A nanobody against a Thermincola methyltransferase

The target was a type 11 methyltransferase from Thermincola, or possibly one domain of it: MTKGKEYFDNIAVSWDEKFKPDVNKIEKILDIAKIPDGSTVLDVGTGTGVLVPFLNEAGCRIDAVDISEKMLEVARAKFPGMANFIAADMQSADLQKKYDVVICHNVYPHFSDKELTLKNIFKHLLTGGRLLIAHSASREEVNSRHQANREVKDDVLPPVTELAGLAERSGYKTIYTEDAEVYVYMGGKE

The starting binder was a nanobody of 122 residues: QVQLQESGGGLVQPGGSLTLSCAASGYKIILSIVGWFRQAPGKENEGVAAINVLYGATTYADSVKGRFTISRDNAKDTVYLRMNSLKPEDTAIYYCASLRRRVRTGERDLYWGQGTQVTVSS

Here is the predicted structure of the unmutated complex.
Amino acid sequence: MTKGKEYFDNIAVSWDEKFKPDVNKIEKILDIAKIPDGSTVLDVGTGTGVLVPFLNEAGCRIDAVDISEKMLEVARAKFPGMANFIAADMQSADLQKKYDVVICHNVYPHFSDKELTLKNIFKHLLTGGRLLIAHSASREEVNSRHQANREVKDDVLPPVTELAGLAERSGYKTIYTEDAEVYVYMGGKE
Amino acid sequence: QVQLQESGGGLVQPGGSLTLSCAASGYKIILSIVGWFRQAPGKENEGVAAINVLYGATTYADSVKGRFTISRDNAKDTVYLRMNSLKPEDTAIYYCASLRRRVRTGERDLYWGQGTQVTVSS
């Protein structure tokens, strides 16, 4: 048992070095969010469900929304029973539910009407609820990747202060911003 | 409460096949590294195979490469070890272990199963 522990720990260290940037940045974002155990969370633009296993381990009850049925097929196969996966456009959807926390991870620059989306998300927050807009990379890294890809080259992540201004005009009270190795906006509903 | 339950061990002839299962209860294995370890009579415990459940990355001991395959079924929170072309040297108690990553603390908790006997004998 004990000698197997050393072997197992060495594998973990090796794989942590390989996967560490993704996990560390996701964990930093979740630490900033301070989501209480048992919280009801909406993951907007979930894609193939990148956050789902982390939110599940953190004890969250998860609805995960994306406009792409193909992405959701992949997410459902990867993470069975870990979230309620919903095909919808969050700009206009009425999920008939309110959440403690709404998270937009790696998705904000892709919203076609950012103001309309932020206002619709606001309607889906409980009083005291929070919106988290986050990217697991710096703004410069995100924008550099988008410039290299024709399909998303115009999807620019603005300085976080610009996002904060739009969010405030949409009803949010700014709680936290970071525009560094990770990009984070957090705003509250009163 | 976290538990790991191995099954699928037994007696098999050389050249035969067995599939071991490690079923987890009390948590979801998706953020774990899960491995199989074995201890033969008079020998040290050795790692056989491991899988990063989230990313699907695998590693194998040289002595089993090409003969053993580790896989997972996330819906059942279960990891498998399919063992083909078994040799007498593969005779051992096989243990499942899970290294769980705790999201809120970054800590890793190690859980062990009880072991299942595999005997390869003519």

The site was largely helical, with residues numbered sequentially along each chain rather than by an antibody scheme. The target's F8, I11, W15 and F19 met the nanobody's CDR2 and neighboring residues. A second hydrophobic patch, the target's P53, F54, F79 and M82, lay against CDR1 and part of CDR2, while CDR3 arginines reached the target's acidic D16, E27 and E57. All structures and binding outcomes here were computed, with no measured affinities behind them. Each design was made from, and compared with, the best one so far, called the working design.

Design 1. R104L, in CDR3, was predicted to weaken binding. The arginine had hydrogen-bonded to the backbone of the target's I35 and A58. Leucine still touched A58, but its side chain cannot donate hydrogen bonds, which probably explained the loss. The starting sequence remained the working design.

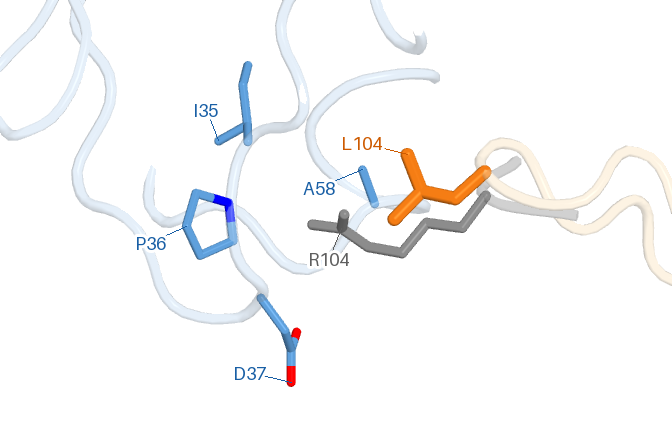
R104L near the target's I35, P36, D37 and A58, with the old side chain gray, the new one orange and target residues blue. Here and below, any dashes link polar atoms that lie close in one sampled model; some don't hold up in repeat predictions, and the text doesn't count them.

Design 2. A50F and T59Y in CDR2, with S98V in CDR3, had a negative predicted effect. The phenylalanine reached the target's Y7 and F8, but both new rings kept I11 while giving up W15. Position 98 only grazed the target's F8 either way, and the binder's R102 lost its salt bridge to the target's E57. Leaving W15 may have been costly, though no mutation was tested alone. None was kept.

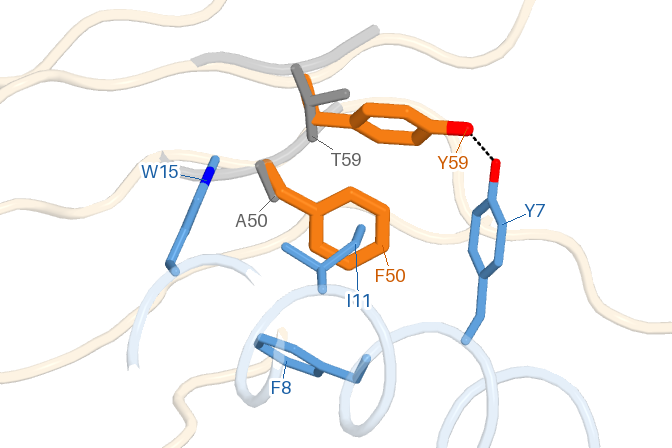
A50F and T59Y beside the target's Y7, F8, I11 and W15.

Design 3. Y55L, in CDR2, left predicted binding essentially unchanged. Leucine rested against the target's F19 as tyrosine had, although the binder's T59 lost touch with the target's I11. An aromatic ring seemed unnecessary here, but with no clear gain the tyrosine stayed.

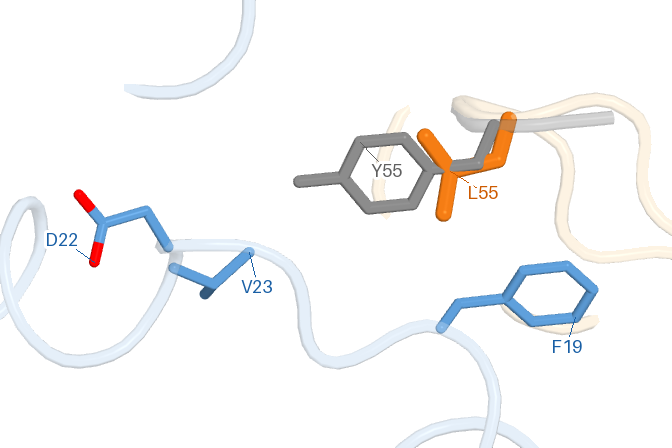
Y55L near the target's F19, D22 and V23.

Design 4. I51W and A57L, both in CDR2, were predicted to weaken binding greatly. The isoleucine had only brushed the target's W15, while the alanine had sat against W15 and F19. The variant could not be placed reliably on the target, so its contacts were unknown. Added bulk may have crowded the loop, and both mutations were dropped.

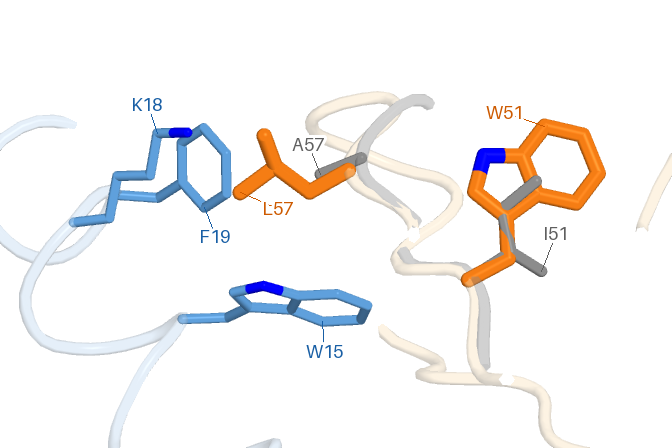
A57L and I51W with the target's W15, K18 and F19.

Design 5. For K28F, in CDR1, the predicted effect was strongly negative. The lysine had made only marginal contact with the target's N56 and P80, and the variant had no dependable binding geometry. Such light contacts did not explain so large a loss. The lysine was retained.

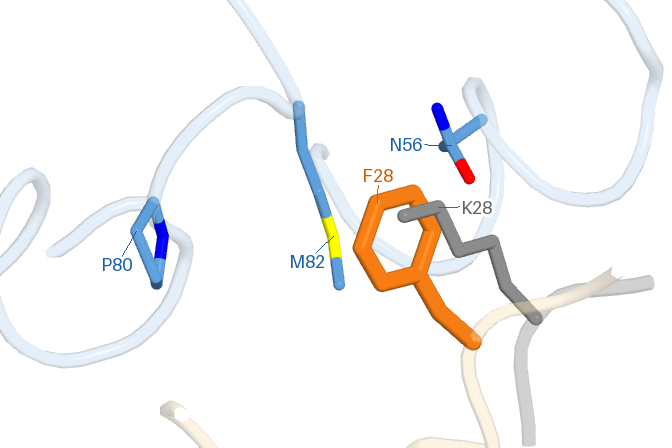
K28F near the target's N56, P80 and M82.

Design 6. A57S in CDR2, with L99P and R100K in CDR3, was predicted to weaken binding severely. The original residues had met the target's W15 and F19, its F8, and its E57, respectively. No trustworthy complex emerged. Proline may have distorted the base of CDR3, but the effects could not be separated, and all were discarded.

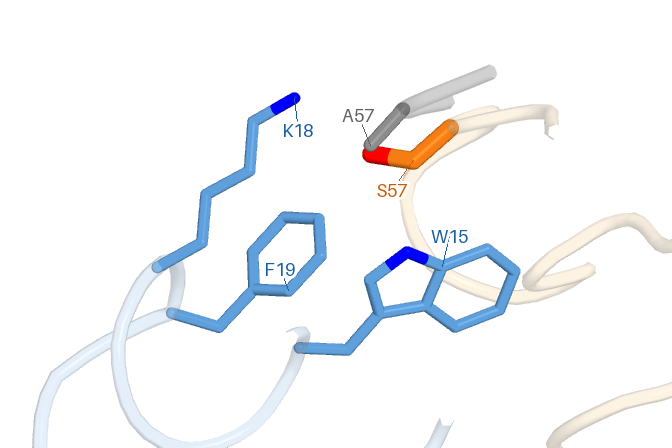
A57S beside the target's W15, K18 and F19.

Design 7. S98W and V103I, both in CDR3, were predicted to weaken binding. The serine had scarcely reached the target's F8, and the valine had nestled against its F54 and E57. Both replacements were larger and might have fitted poorly, but the variant's placement was too uncertain to tell. The working design stood.

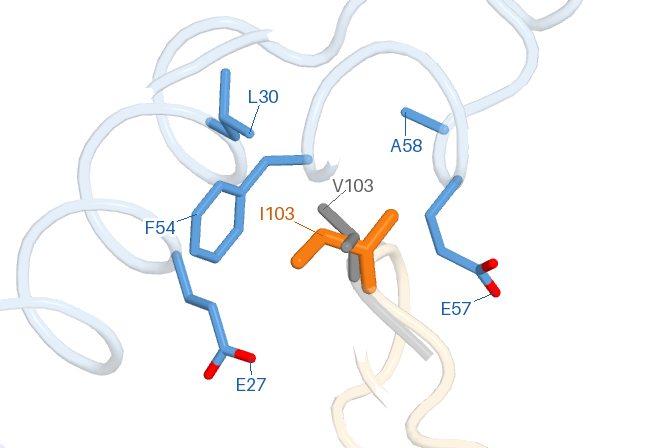
V103I among the target's E27, L30, F54, E57 and A58.

Design 8. G106R and L110F, both in CDR3, were predicted to strengthen binding. The glycine had made no lasting contact, whereas arginine lay along the target's E27 and formed a salt bridge with its D31. Phenylalanine kept the leucine's contacts with the target's K5 and F8 and added G4, although the binder's F37 shifted from the target's Y7 and F8 to M1. Charge pairing and broader helix coverage could each have helped. This became the working design.

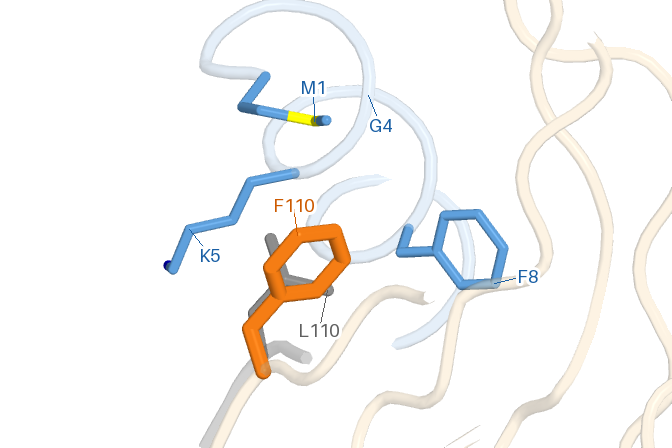
L110F against the target's M1, G4, K5 and F8.

Design 9. The predicted effect of A57S in CDR2, together with the reversion R106G, was negative. Serine kept the target's W15 but lost F19, and glycine gave up E27 and the salt bridge to D31. The binder's F37 returned to the target's Y7 and F8, while its I33 left F8. The result was consistent with a useful arginine at 106, though the polar serine may have shared the blame. Design 8 was retained.

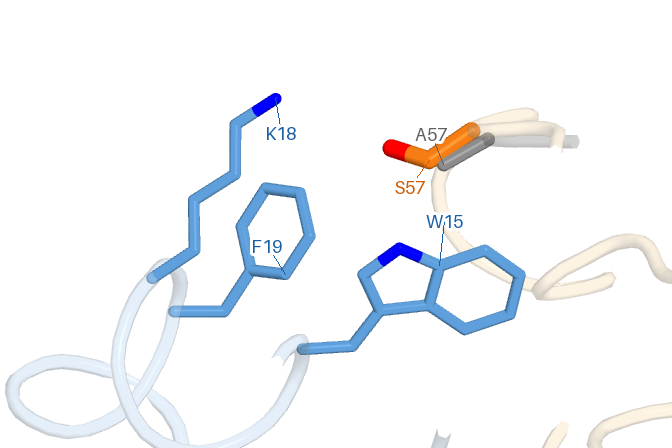
A57S with the target's W15, K18 and F19.

Design 10. V103L alone was predicted to weaken binding sharply. Valine had touched the target's F54 and E57, with a backbone hydrogen bond to E57. Leucine kept the side-chain contacts and reached the target's E27, but that bond disappeared, as did the links from the binder's framework N74 to the target's K78 and P80. The longer side chain probably nudged the nanobody out of position, and valine stayed.

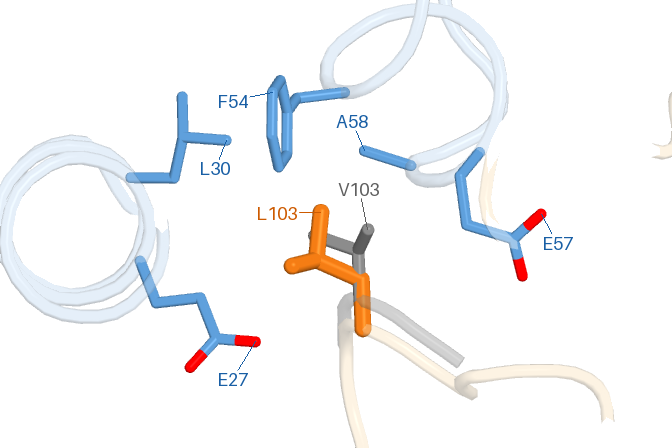
V103L among the target's E27, L30, F54, E57 and A58.

Design 11. T59P in CDR2, with V103T and R106Y in CDR3, had a large negative predicted effect. The threonine had covered the target's I11 and W15, the valine its F54 and E57, and the arginine its E27 and D31. The variant found no reliable orientation. A constrained backbone, a hydroxyl beside the target's F54 or the lost charge could each have contributed. None was carried forward.

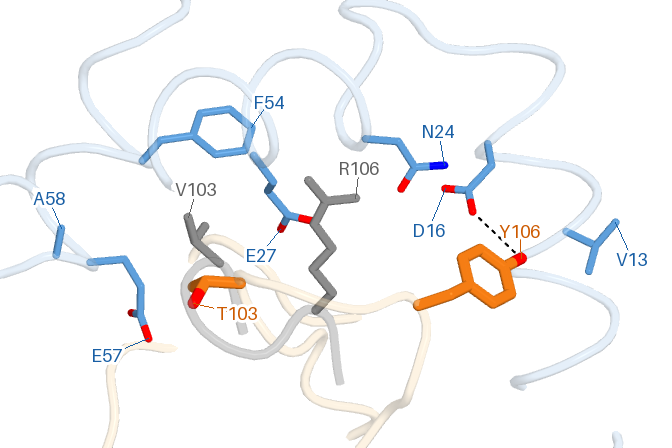
V103T and R106Y with the target's D16, N24, E27, F54, E57 and A58.

Design 12. L54Y, Y55Q and A57P, all in CDR2, were predicted to strengthen binding. In the working design the leucine had touched only the target's F79. Tyrosine extended across P21, V23, P53 and F54 as well, and hydrogen-bonded to the backbone of the target's V50. Glutamine kept contact with the target's F19 while adding hydrogen bonds to the backbone of F19 and P21. Proline preserved the alanine's contacts with the target's W15 and F19 and may have stiffened the loop. The fuller fit plausibly outweighed losses elsewhere, including the bond from the binder's N74 to the target's K78. Credit belonged to the set, which entered the working design.

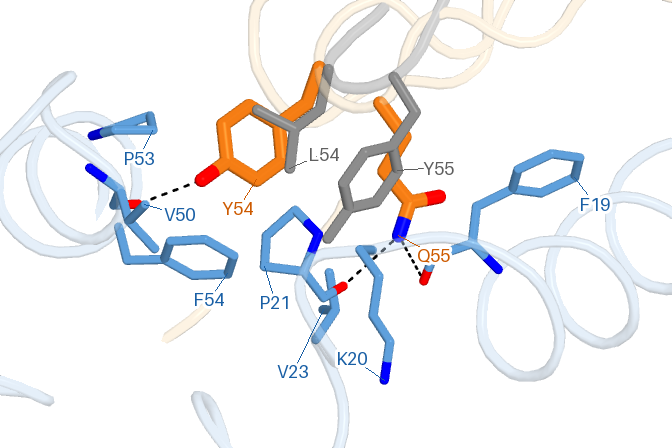
L54Y and Y55Q with the target's F19, P21, V23, V50, P53 and F54.

Design 13. With I30Q in CDR1 and L99G in CDR3, predicted binding weakened dramatically. The isoleucine had lain against the target's P53, F79 and M82, and the leucine against its F8. No credible complex was obtained. A polar amide on a hydrophobic patch, or a more flexible CDR3 stripped of its leucine, might have been responsible. Design 12 remained in place.

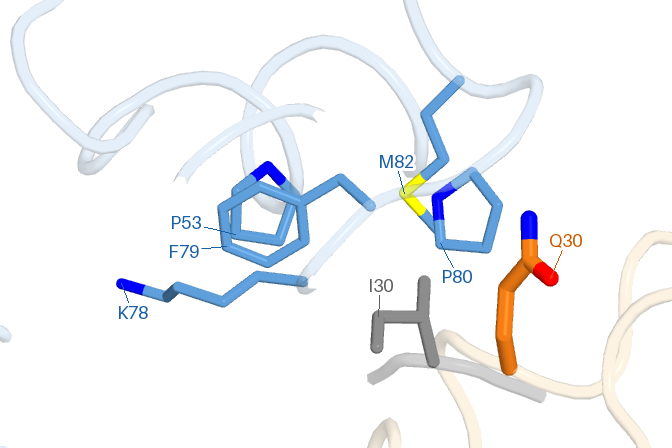
I30Q near the target's P53, K78, F79, P80 and M82.

Design 14. I30A by itself had a positive predicted effect. Alanine gave up the target's P53 but kept F79 and M82. The binder's N74 regained its hydrogen bond to the backbone of the target's K78, while R101 lost some contact with the target's E27. A smaller nonpolar side chain may have let this edge of the nanobody settle more comfortably. The alanine joined the working design.

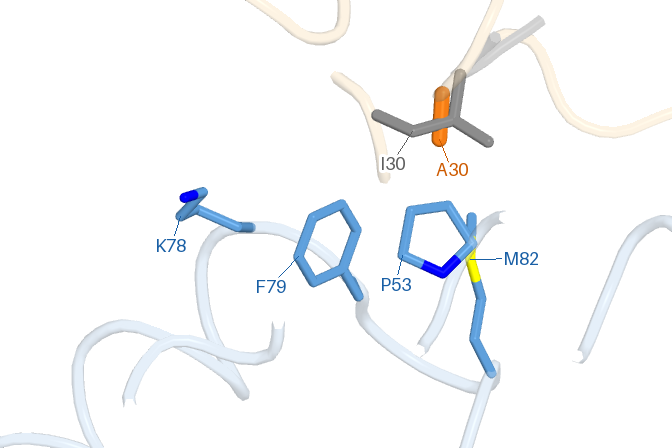
I30A beside the target's P53, K78, F79 and M82.

Design 15. R104K was predicted to weaken binding. Arginine had been hydrogen-bonding to the backbone of the target's I35, P36 and A58 and leaning on D37. Lysine merely touched A58, and the binder's V103 lost its backbone bond to the target's E57. Since leucine had also fared worse here, the position seemed to need arginine's branched hydrogen-bond donors, beyond positive charge alone. Arginine was kept.

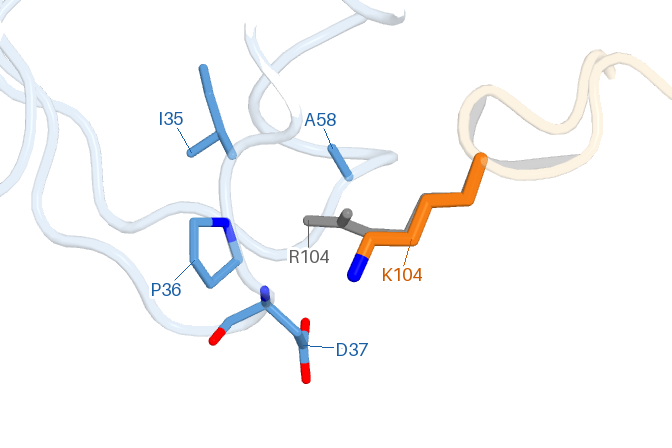
R104K near the target's I35, P36, D37 and A58.

Design 16. A30M in CDR1, with L99I and R102Y in CDR3, gave a strongly negative predicted effect. Methionine traded the target's M82 for P53, and the binder's N74 again lost its bond to the target's K78. Isoleucine still met the target's F8, but tyrosine only skimmed E57, where arginine had formed a salt bridge. Both the renewed bulk at 30 and the lost charge were plausible causes, and the set was discarded.

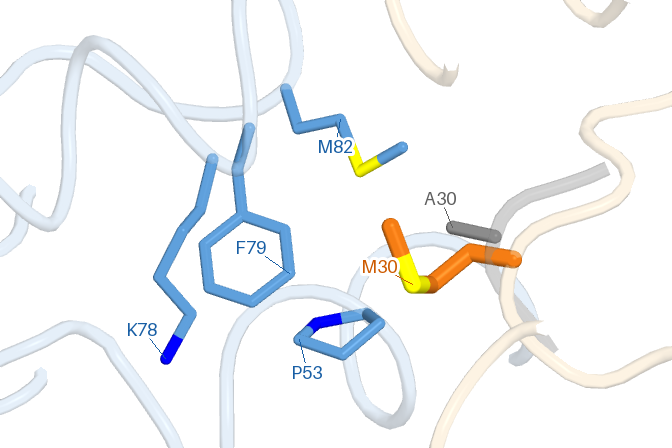
A30M beside the target's P53, K78, F79 and M82.

The best overall was design 14, carrying I30A, L54Y, Y55Q, A57P, G106R and L110F. It was predicted to bind far more strongly than the start, with a confidently modelled interface: QVQLQESGGGLVQPGGSLTLSCAASGYKIALSIVGWFRQAPGKENEGVAAINVYQGPTTYADSVKGRFTISRDNAKDTVYLRMNSLKPEDTAIYYCASLRRRVRTRERDFYWGQGTQVTVSS

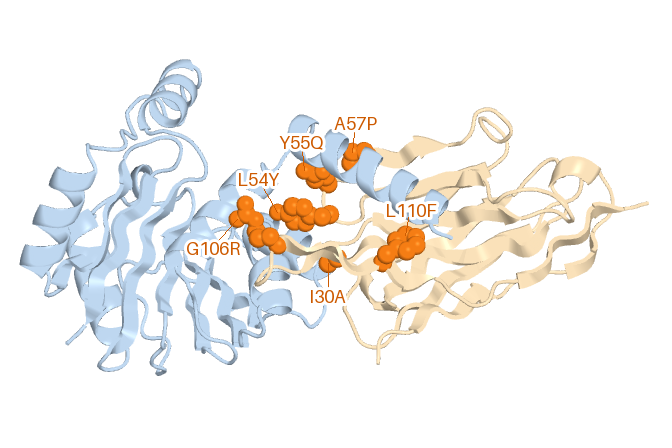
The final complex, with the target pale blue, the nanobody pale orange and side chains that differ from the start as orange spheres.

For this target, the predictions favored an arginine-rich CDR3 alongside closely fitted hydrophobic contacts. The binder's R100 and R102 paired with the target's E57, R101 and R108 with D16, and R106 with E27 and D31. The clearest single-mutation evidence supported arginine at 104, to engage the target's backbone, compact valine at 103 against the target's F54, and small alanine at 30 against its F79 and M82.

Favored as groups were the binder's R106 with F110, whose ring covered the target's first helix, and the CDR2 combination of Y54, Q55 and P57. These offered an aromatic ring with a hydroxyl for the hydrophobic patch, an amide for the target's exposed backbone, and a compact nonpolar residue for its W15 and F19.

The predictions argued against leucine or lysine at binder position 104, leucine at 103 and phenylalanine at 28. Less certainly, because they were tested only in combinations, they also discouraged bulky residues at 50, 51, 59 and 98, replacing L99, and removing CDR3 arginines.